Editing a minibinder against a Clostridium 2',5' RNA ligase family protein

The target was a 2',5' RNA ligase family protein from Clostridium, possibly a single domain of it: MDRYVLVCLIEGKAEKFHDGLVSSVCQKFNKRRQKLPAHITLKAPFETDKISEMERVLEDFTAKRIKTPIKVSGFGKFRRDVIYMDVEVSQEAKEVHDELIEELIKIPWIEFKSNEGKDKVFHCTIVSRRIQDKFKEIWDYVNEHTYVFKLYFDNLSLYKWKDNTWVLYRKFKFREQ

The starting design was a 72-residue minibinder: MTVAERRGLTEAEEDEGYQAYLQFLYDRGLLPYDPKTGEVLPDFPDDEAFHQAIIQAYRKYDFDDWLEAYLR

All structures and binding outcomes described here were computed by a prediction model, not measured.

The first candidate, the D46S, Y58D, R59Q form of the binder, was predicted to grip the target far less tightly than the starting design. Binder loop residue D46 had formed a salt bridge with target R3. On binder helix 3, Y58 had hydrogen-bonded to target D81, and R59 had paired with target D119. The variant had no reliable placement on the target. Losing two charge pairs and putting an acid near target D81 could each have hurt, but their effects could not be separated.

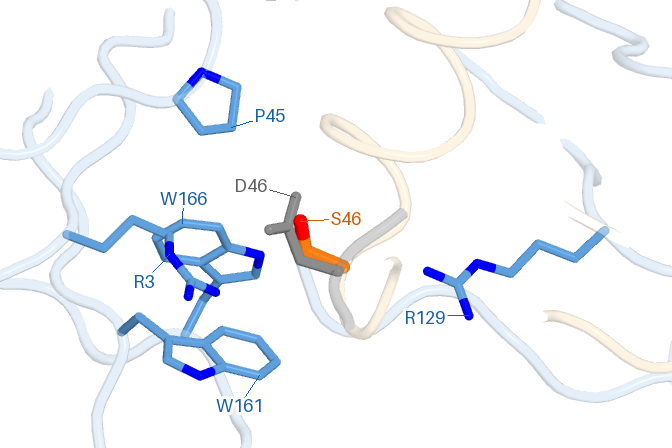
Binder edit D46S near target R3, R129, W161 and W166, with the old side chain gray, the new one orange and target residues blue. Dashes in these pictures mark polar contacts in a single prediction; the text goes by what most predictions agree on, which may be fewer bonds.

The next candidate carried Q56K, and predicted binding went down sharply. On binder helix 3, Q56 had rested against target K113 and hydrogen-bonded to target N115. No dependable pose emerged with lysine, so repulsion between the new positive charge and target K113 was only an inference.

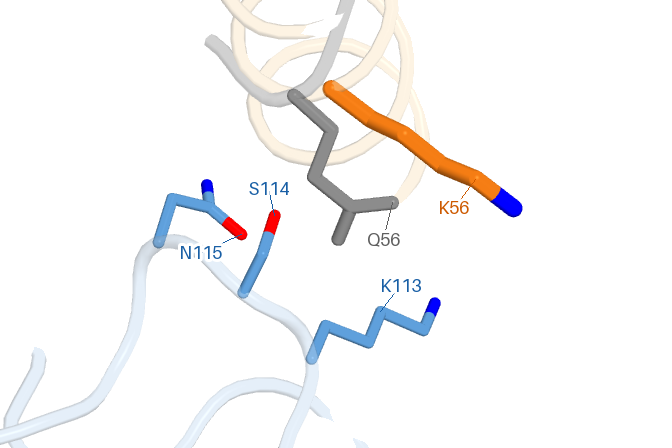
Binder edit Q56K near target K113, S114 and N115.

With D15L, D46N and Y58F, the binder was predicted to rank far below the running best, still the starting design. The edits removed the charge that helix 2 residue D15 offered target R80, the charge that D46 offered target R3, and the Y58 hydroxyl suited to bonding with target D81. Any of these losses might have mattered, and the modelled complex was too uncertain to show new contacts.

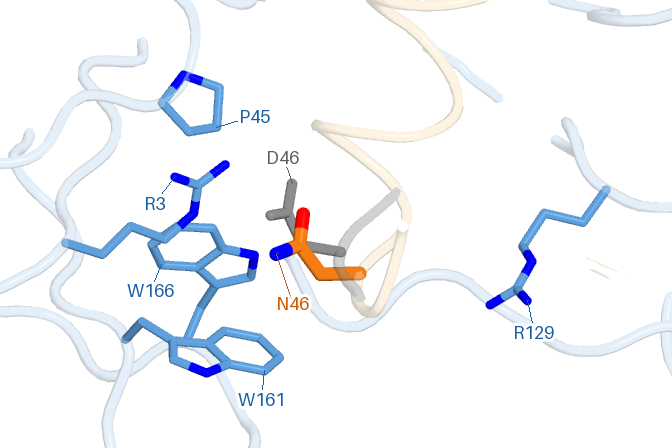
Binder edit D46N near target R3, R129, W161 and W166.

All told, the D46Y variant was computed to bind far more weakly. This candidate isolated binder D46, which had paired with target R3, lain against target W161 and W166, and made a backbone hydrogen bond to target R129. Tyrosine gave no trustworthy pose. Although tryptophans often welcome aromatic neighbors, this spot seemed to need a small, negatively charged side chain.

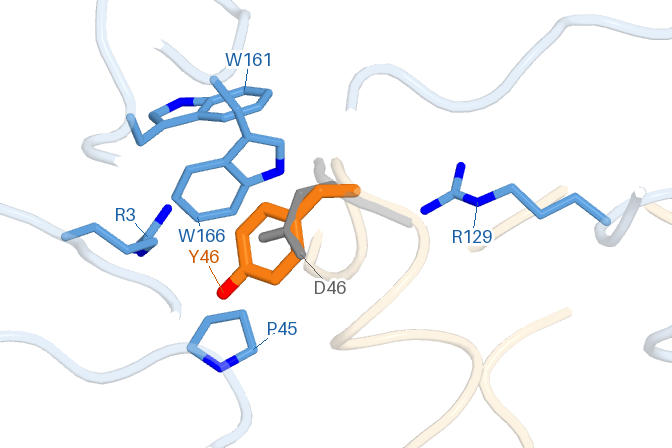
Binder edit D46Y near target R3, R129, W161 and W166.

The L22M, E39I form was predicted to grip about as tightly as the running best. Binder position 22, on helix 2, only grazed target Q132 as leucine, and target D81 and Q132 as methionine. In the binder loop, isoleucine reduced the salt bridge between E39 and target R130 to a glancing contact, suggesting that this pair was dispensable. Neither edit was kept.

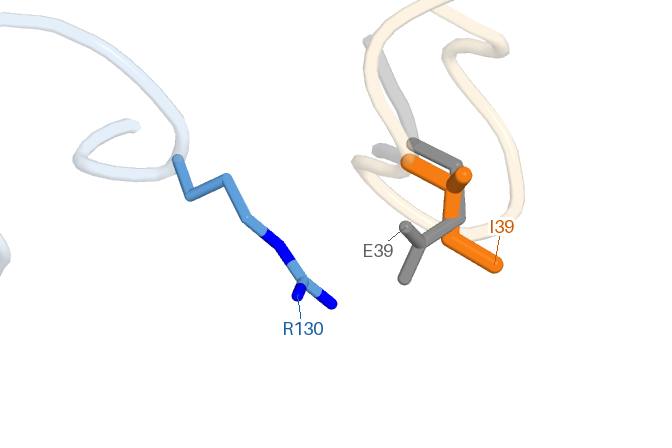
Binder edit E39I near target R130.

For H51D, predicted binding went up sharply. On binder helix 3, histidine had sat against target V82, T125 and S128, with a hydrogen bond to that serine. Aspartate gave up the packing but bonded to both target Q34 and S128, so a compact hydrogen-bond acceptor may have suited this polar spot better than a ring. Elsewhere, binder Q56 gained contact with target S114, while binder Y58 lost its packing against target D81. H51D was carried forward into the running best.

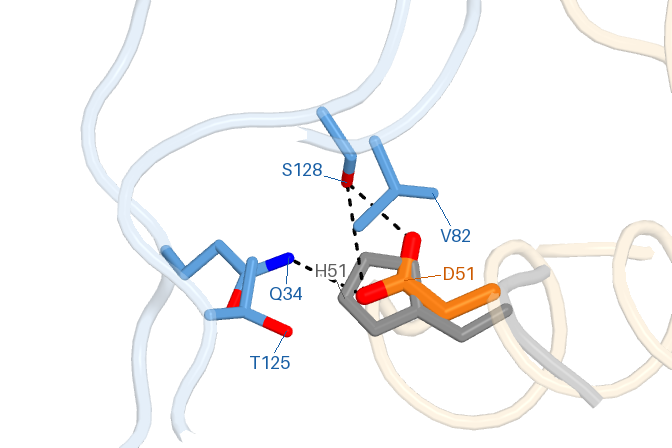
Binder edit H51D near target Q34, V82, T125 and S128.

With E48L and R59I, the binder was expected to rank far below the new running best. On binder helix 3, E48 had hydrogen-bonded to target H39 and T41. Leucine still touched target L36, H39 and P45 and added target V5 and W166, but could not make those bonds. Binder I59 stayed against target N115 while losing arginine's hydrogen bonds and its salt bridge to target D119. Extra nonpolar contact apparently failed to replace polar pairing at one or both positions.

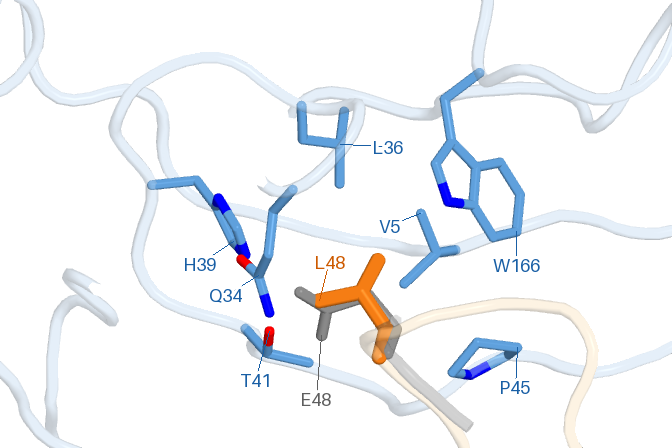
Binder edit E48L near target V5, L36, H39, T41 and W166.

Overall, the R59W, D64Q variant was modelled to bind much like the running best and was not kept. Binder W59 lay against target S114 and N115, giving up the links to target D119. On binder helix 4, D64 had only brushed target R79, and glutamine made no lasting contact. The salt bridge from binder R59 thus looked replaceable, perhaps offset by the broad ring or by a bridge gained between binder D62 and target R79.

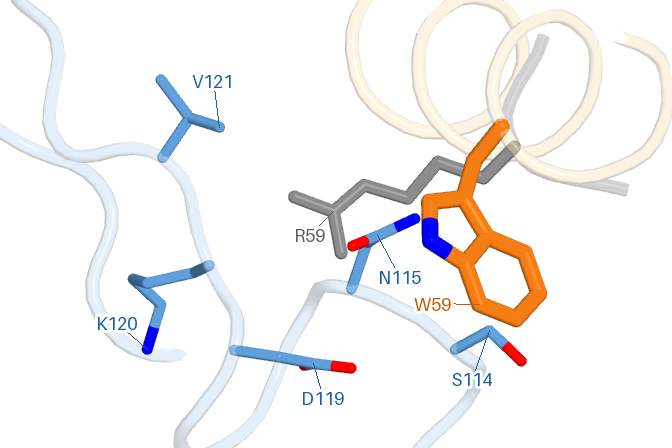
Binder edit R59W near target S114, N115 and D119.

The Q56N form was predicted to hold the target about as tightly as the running best. Binder Q56 had leaned on target K113 and S114, whereas the shorter asparagine only skimmed them and target N115. Beside the earlier lysine result, this suggested that avoiding positive charge mattered more here than close packing. Glutamine stayed.

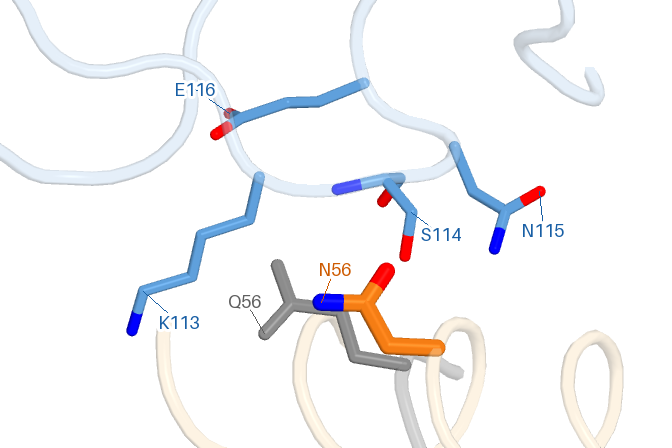
Binder edit Q56N near target K113, S114, N115 and E116.

As for D51Y, I55K and R59V, computed binding fell steeply. These helix 3 edits removed the aspartate that bonded to target Q34 and S128, the isoleucine that lay against target F78 and N115, and the arginine that paired with target D119. The binder could not be placed with confidence. Crowding at binder position 51 and a charge beside the nonpolar ring of target F78 were both plausible causes.

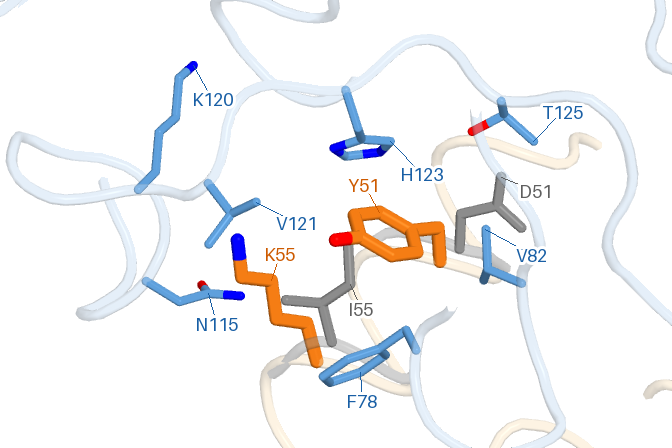
Binder edits D51Y and I55K near target F78, V82, N115, H123 and T125.

With Q19F, Y33S and D46P, the candidate ranked far below the running best in predicted binding. Binder Q19, on helix 2, had scarcely reached target Q132, while binder loop residue Y33 had hydrogen-bonded to target D81 and Q132. Proline removed the acid facing target R3 and would have constrained the loop backbone. As with every earlier replacement of binder D46, no reliable pose resulted, though the other edits may have contributed.

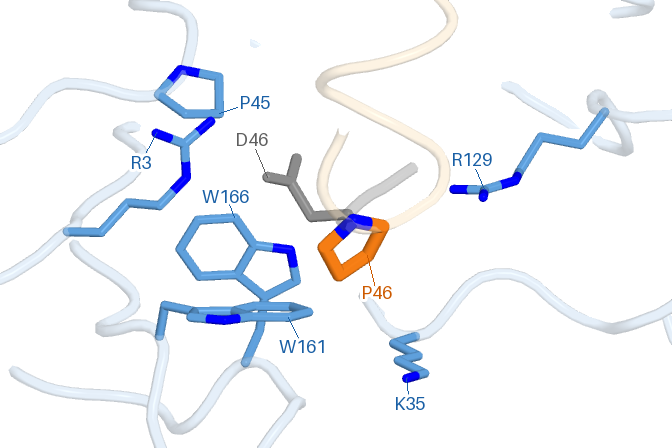
Binder edit D46P, with the variant laid onto the earlier design's pose, near target R3, R129, W161 and W166.

On balance, the D47A variant was predicted to bind about the same and was not adopted. At the start of binder helix 3, D47 had touched target Q34, bonded to the backbone of target K35 and paired with target R129. Alanine made only faint contacts. Meanwhile, binder P45 settled against target W161, and binder E48 traded its hydrogen bond to target T41 for one to target W166. These adjustments may have covered the loss.

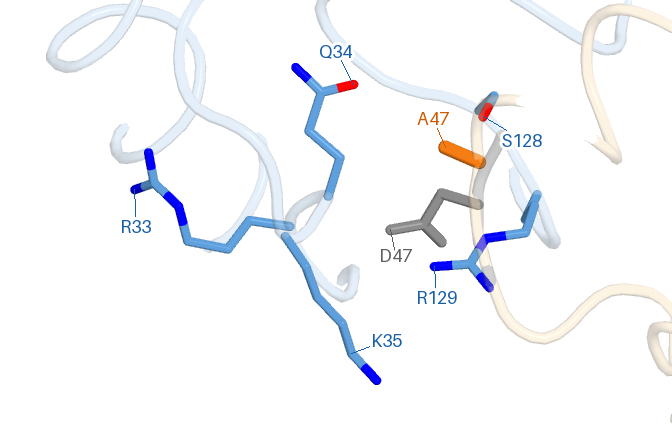
Binder edit D47A near target Q34, K35, S128 and R129.

The Y33F, I54M form was expected to grip less tightly than the running best. Binder Y33 had bonded to target D81 and Q132, and binder I54, on helix 3, had rested on target D81. Neither replacement kept a steady contact, and the salt bridges from binder D15 to target R80 and from binder E39 to target R130 also disappeared. This side of the interface seemed to loosen, whether from the missing hydroxyl, the more flexible methionine or both.

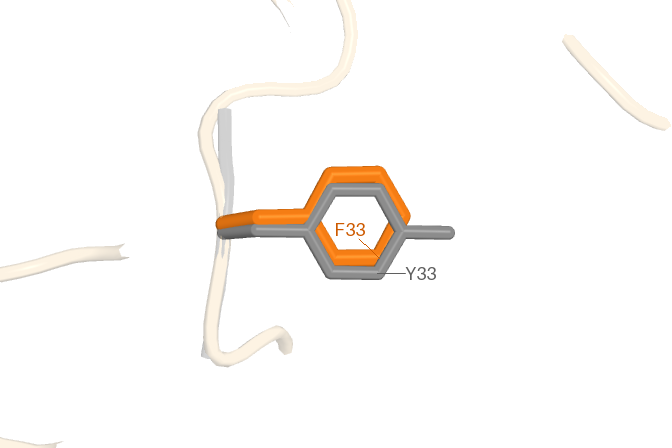
Binder edit Y33F, with the old binder laid onto the new pose and no target residue near enough to draw.

For E48F and D51N, modelled binding dropped a long way. Binder F48 spread across target V5, L36, H39, T41, P45 and W166 but lacked glutamate's hydrogen bonds. Binder N51 bonded to target T125 and S128, leaving target Q34, and binder D46 lost contact with target W161 and W166. The bulky ring may have displaced the neighboring loop, but removing either acid could also have explained the result.

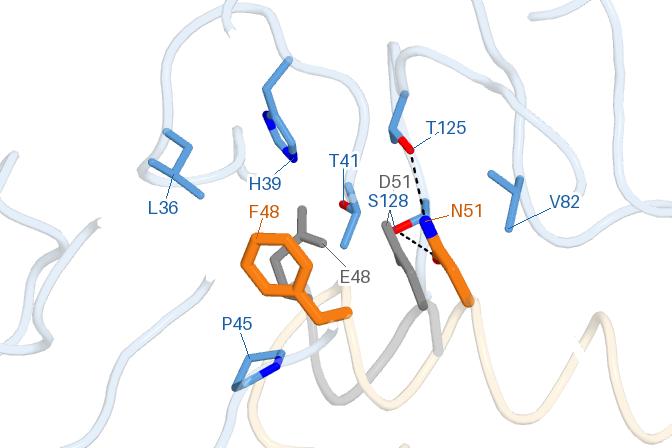
Binder edits E48F and D51N near target L36, H39, T41, V82, T125 and S128.

With F50Y, Y58L and F63W, the binder was predicted to rank above the running best. On binder helix 3, Y50 kept contact with target R129 and added target S128, while L58 stayed against target F78 and R79 without tyrosine's hydrogen bond to target D81. On binder helix 4, W63 lay against target R79 as phenylalanine had. Binder G38 also gained a backbone hydrogen bond to target R130. Larger aromatic side chains may have covered the target arginines better, though no edit was tested alone. All three were carried forward.

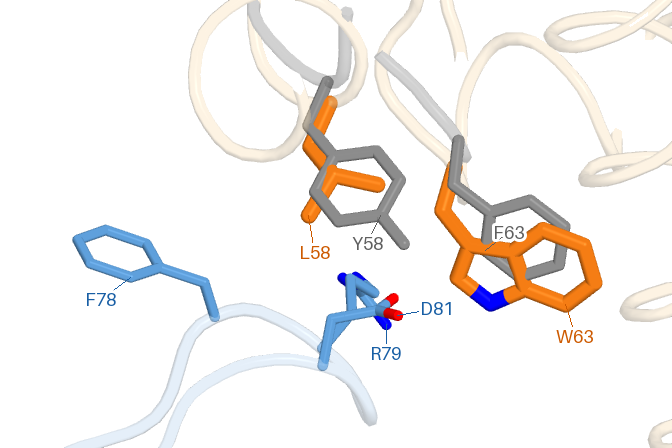
Binder edits Y58L and F63W near target F78, R79 and D81.

All told, the L22F, Y26W variant was computed to bind more strongly than that running best, and both edits were kept. Neither helix 2 position had been in steady contact with the target. Binder F22 now reached target D81, while binder W26 remained out of contact, leaving any contribution from it unexplained. Binder E14 gained a salt bridge to target R80, and binder Y18 and P45 met target Q132 and R3, respectively. Binder Y33 lost its contacts with target D81 and Q132, suggesting that helix 2 had taken over this patch.

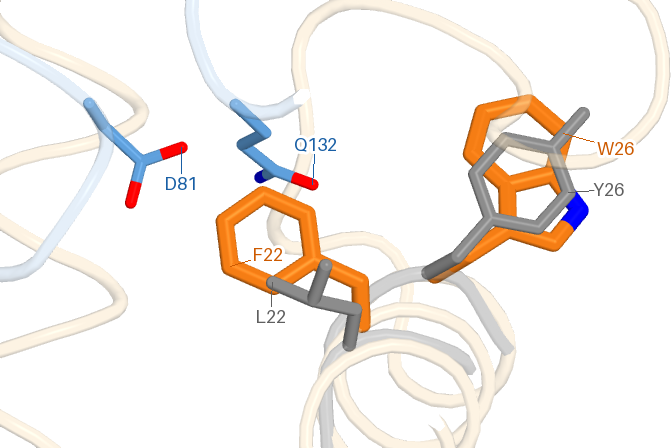
Binder edits L22F and Y26W near target D81 and Q132.

That candidate was the best overall, combining L22F, Y26W, F50Y, H51D, Y58L and F63W. It was predicted to bind far better than the starting design, with a confidently modelled interface.

Its sequence was: MTVAERRGLTEAEEDEGYQAYFQFLWDRGLLPYDPKTGEVLPDFPDDEAYDQAIIQALRKYDWDDWLEAYLR

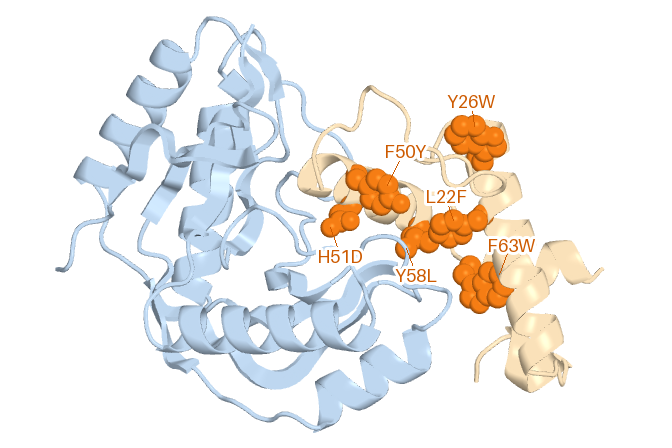
The whole final complex, with the target pale blue, the binder pale orange and side chains that differ from the start shown as orange spheres.

The predictions favored an acidic cluster around the start of binder helix 3. Binder D51, bonding to target Q34 and S128, gave the only large gain. Binder D46 belonged beside target R3, W161 and W166, and every candidate replacing it fared far worse. Binder E48, facing target H39 and T41, also looked worth keeping, although its nonpolar replacements always came with other edits.

Around that cluster, the predictions favored nonpolar and aromatic packing: binder I55 and L58 against target F78, binder Y50 and W63 against target R129 and R79 respectively, and binder F22 and I54 against target D81. Support for these, and for binder W26, came only from grouped edits. Binder positions 39, 47, 59 and 64 each tolerated a loss of charge, so a modelled salt bridge did not by itself mark a residue as essential.

The predictions argued for a neutral amide at binder position 56 and against lysine there, beside target K113. They also disfavored replacing binder D46 and, less certainly, putting nonpolar side chains at binder position 48, bulky rings at 51 or a positive charge at 55.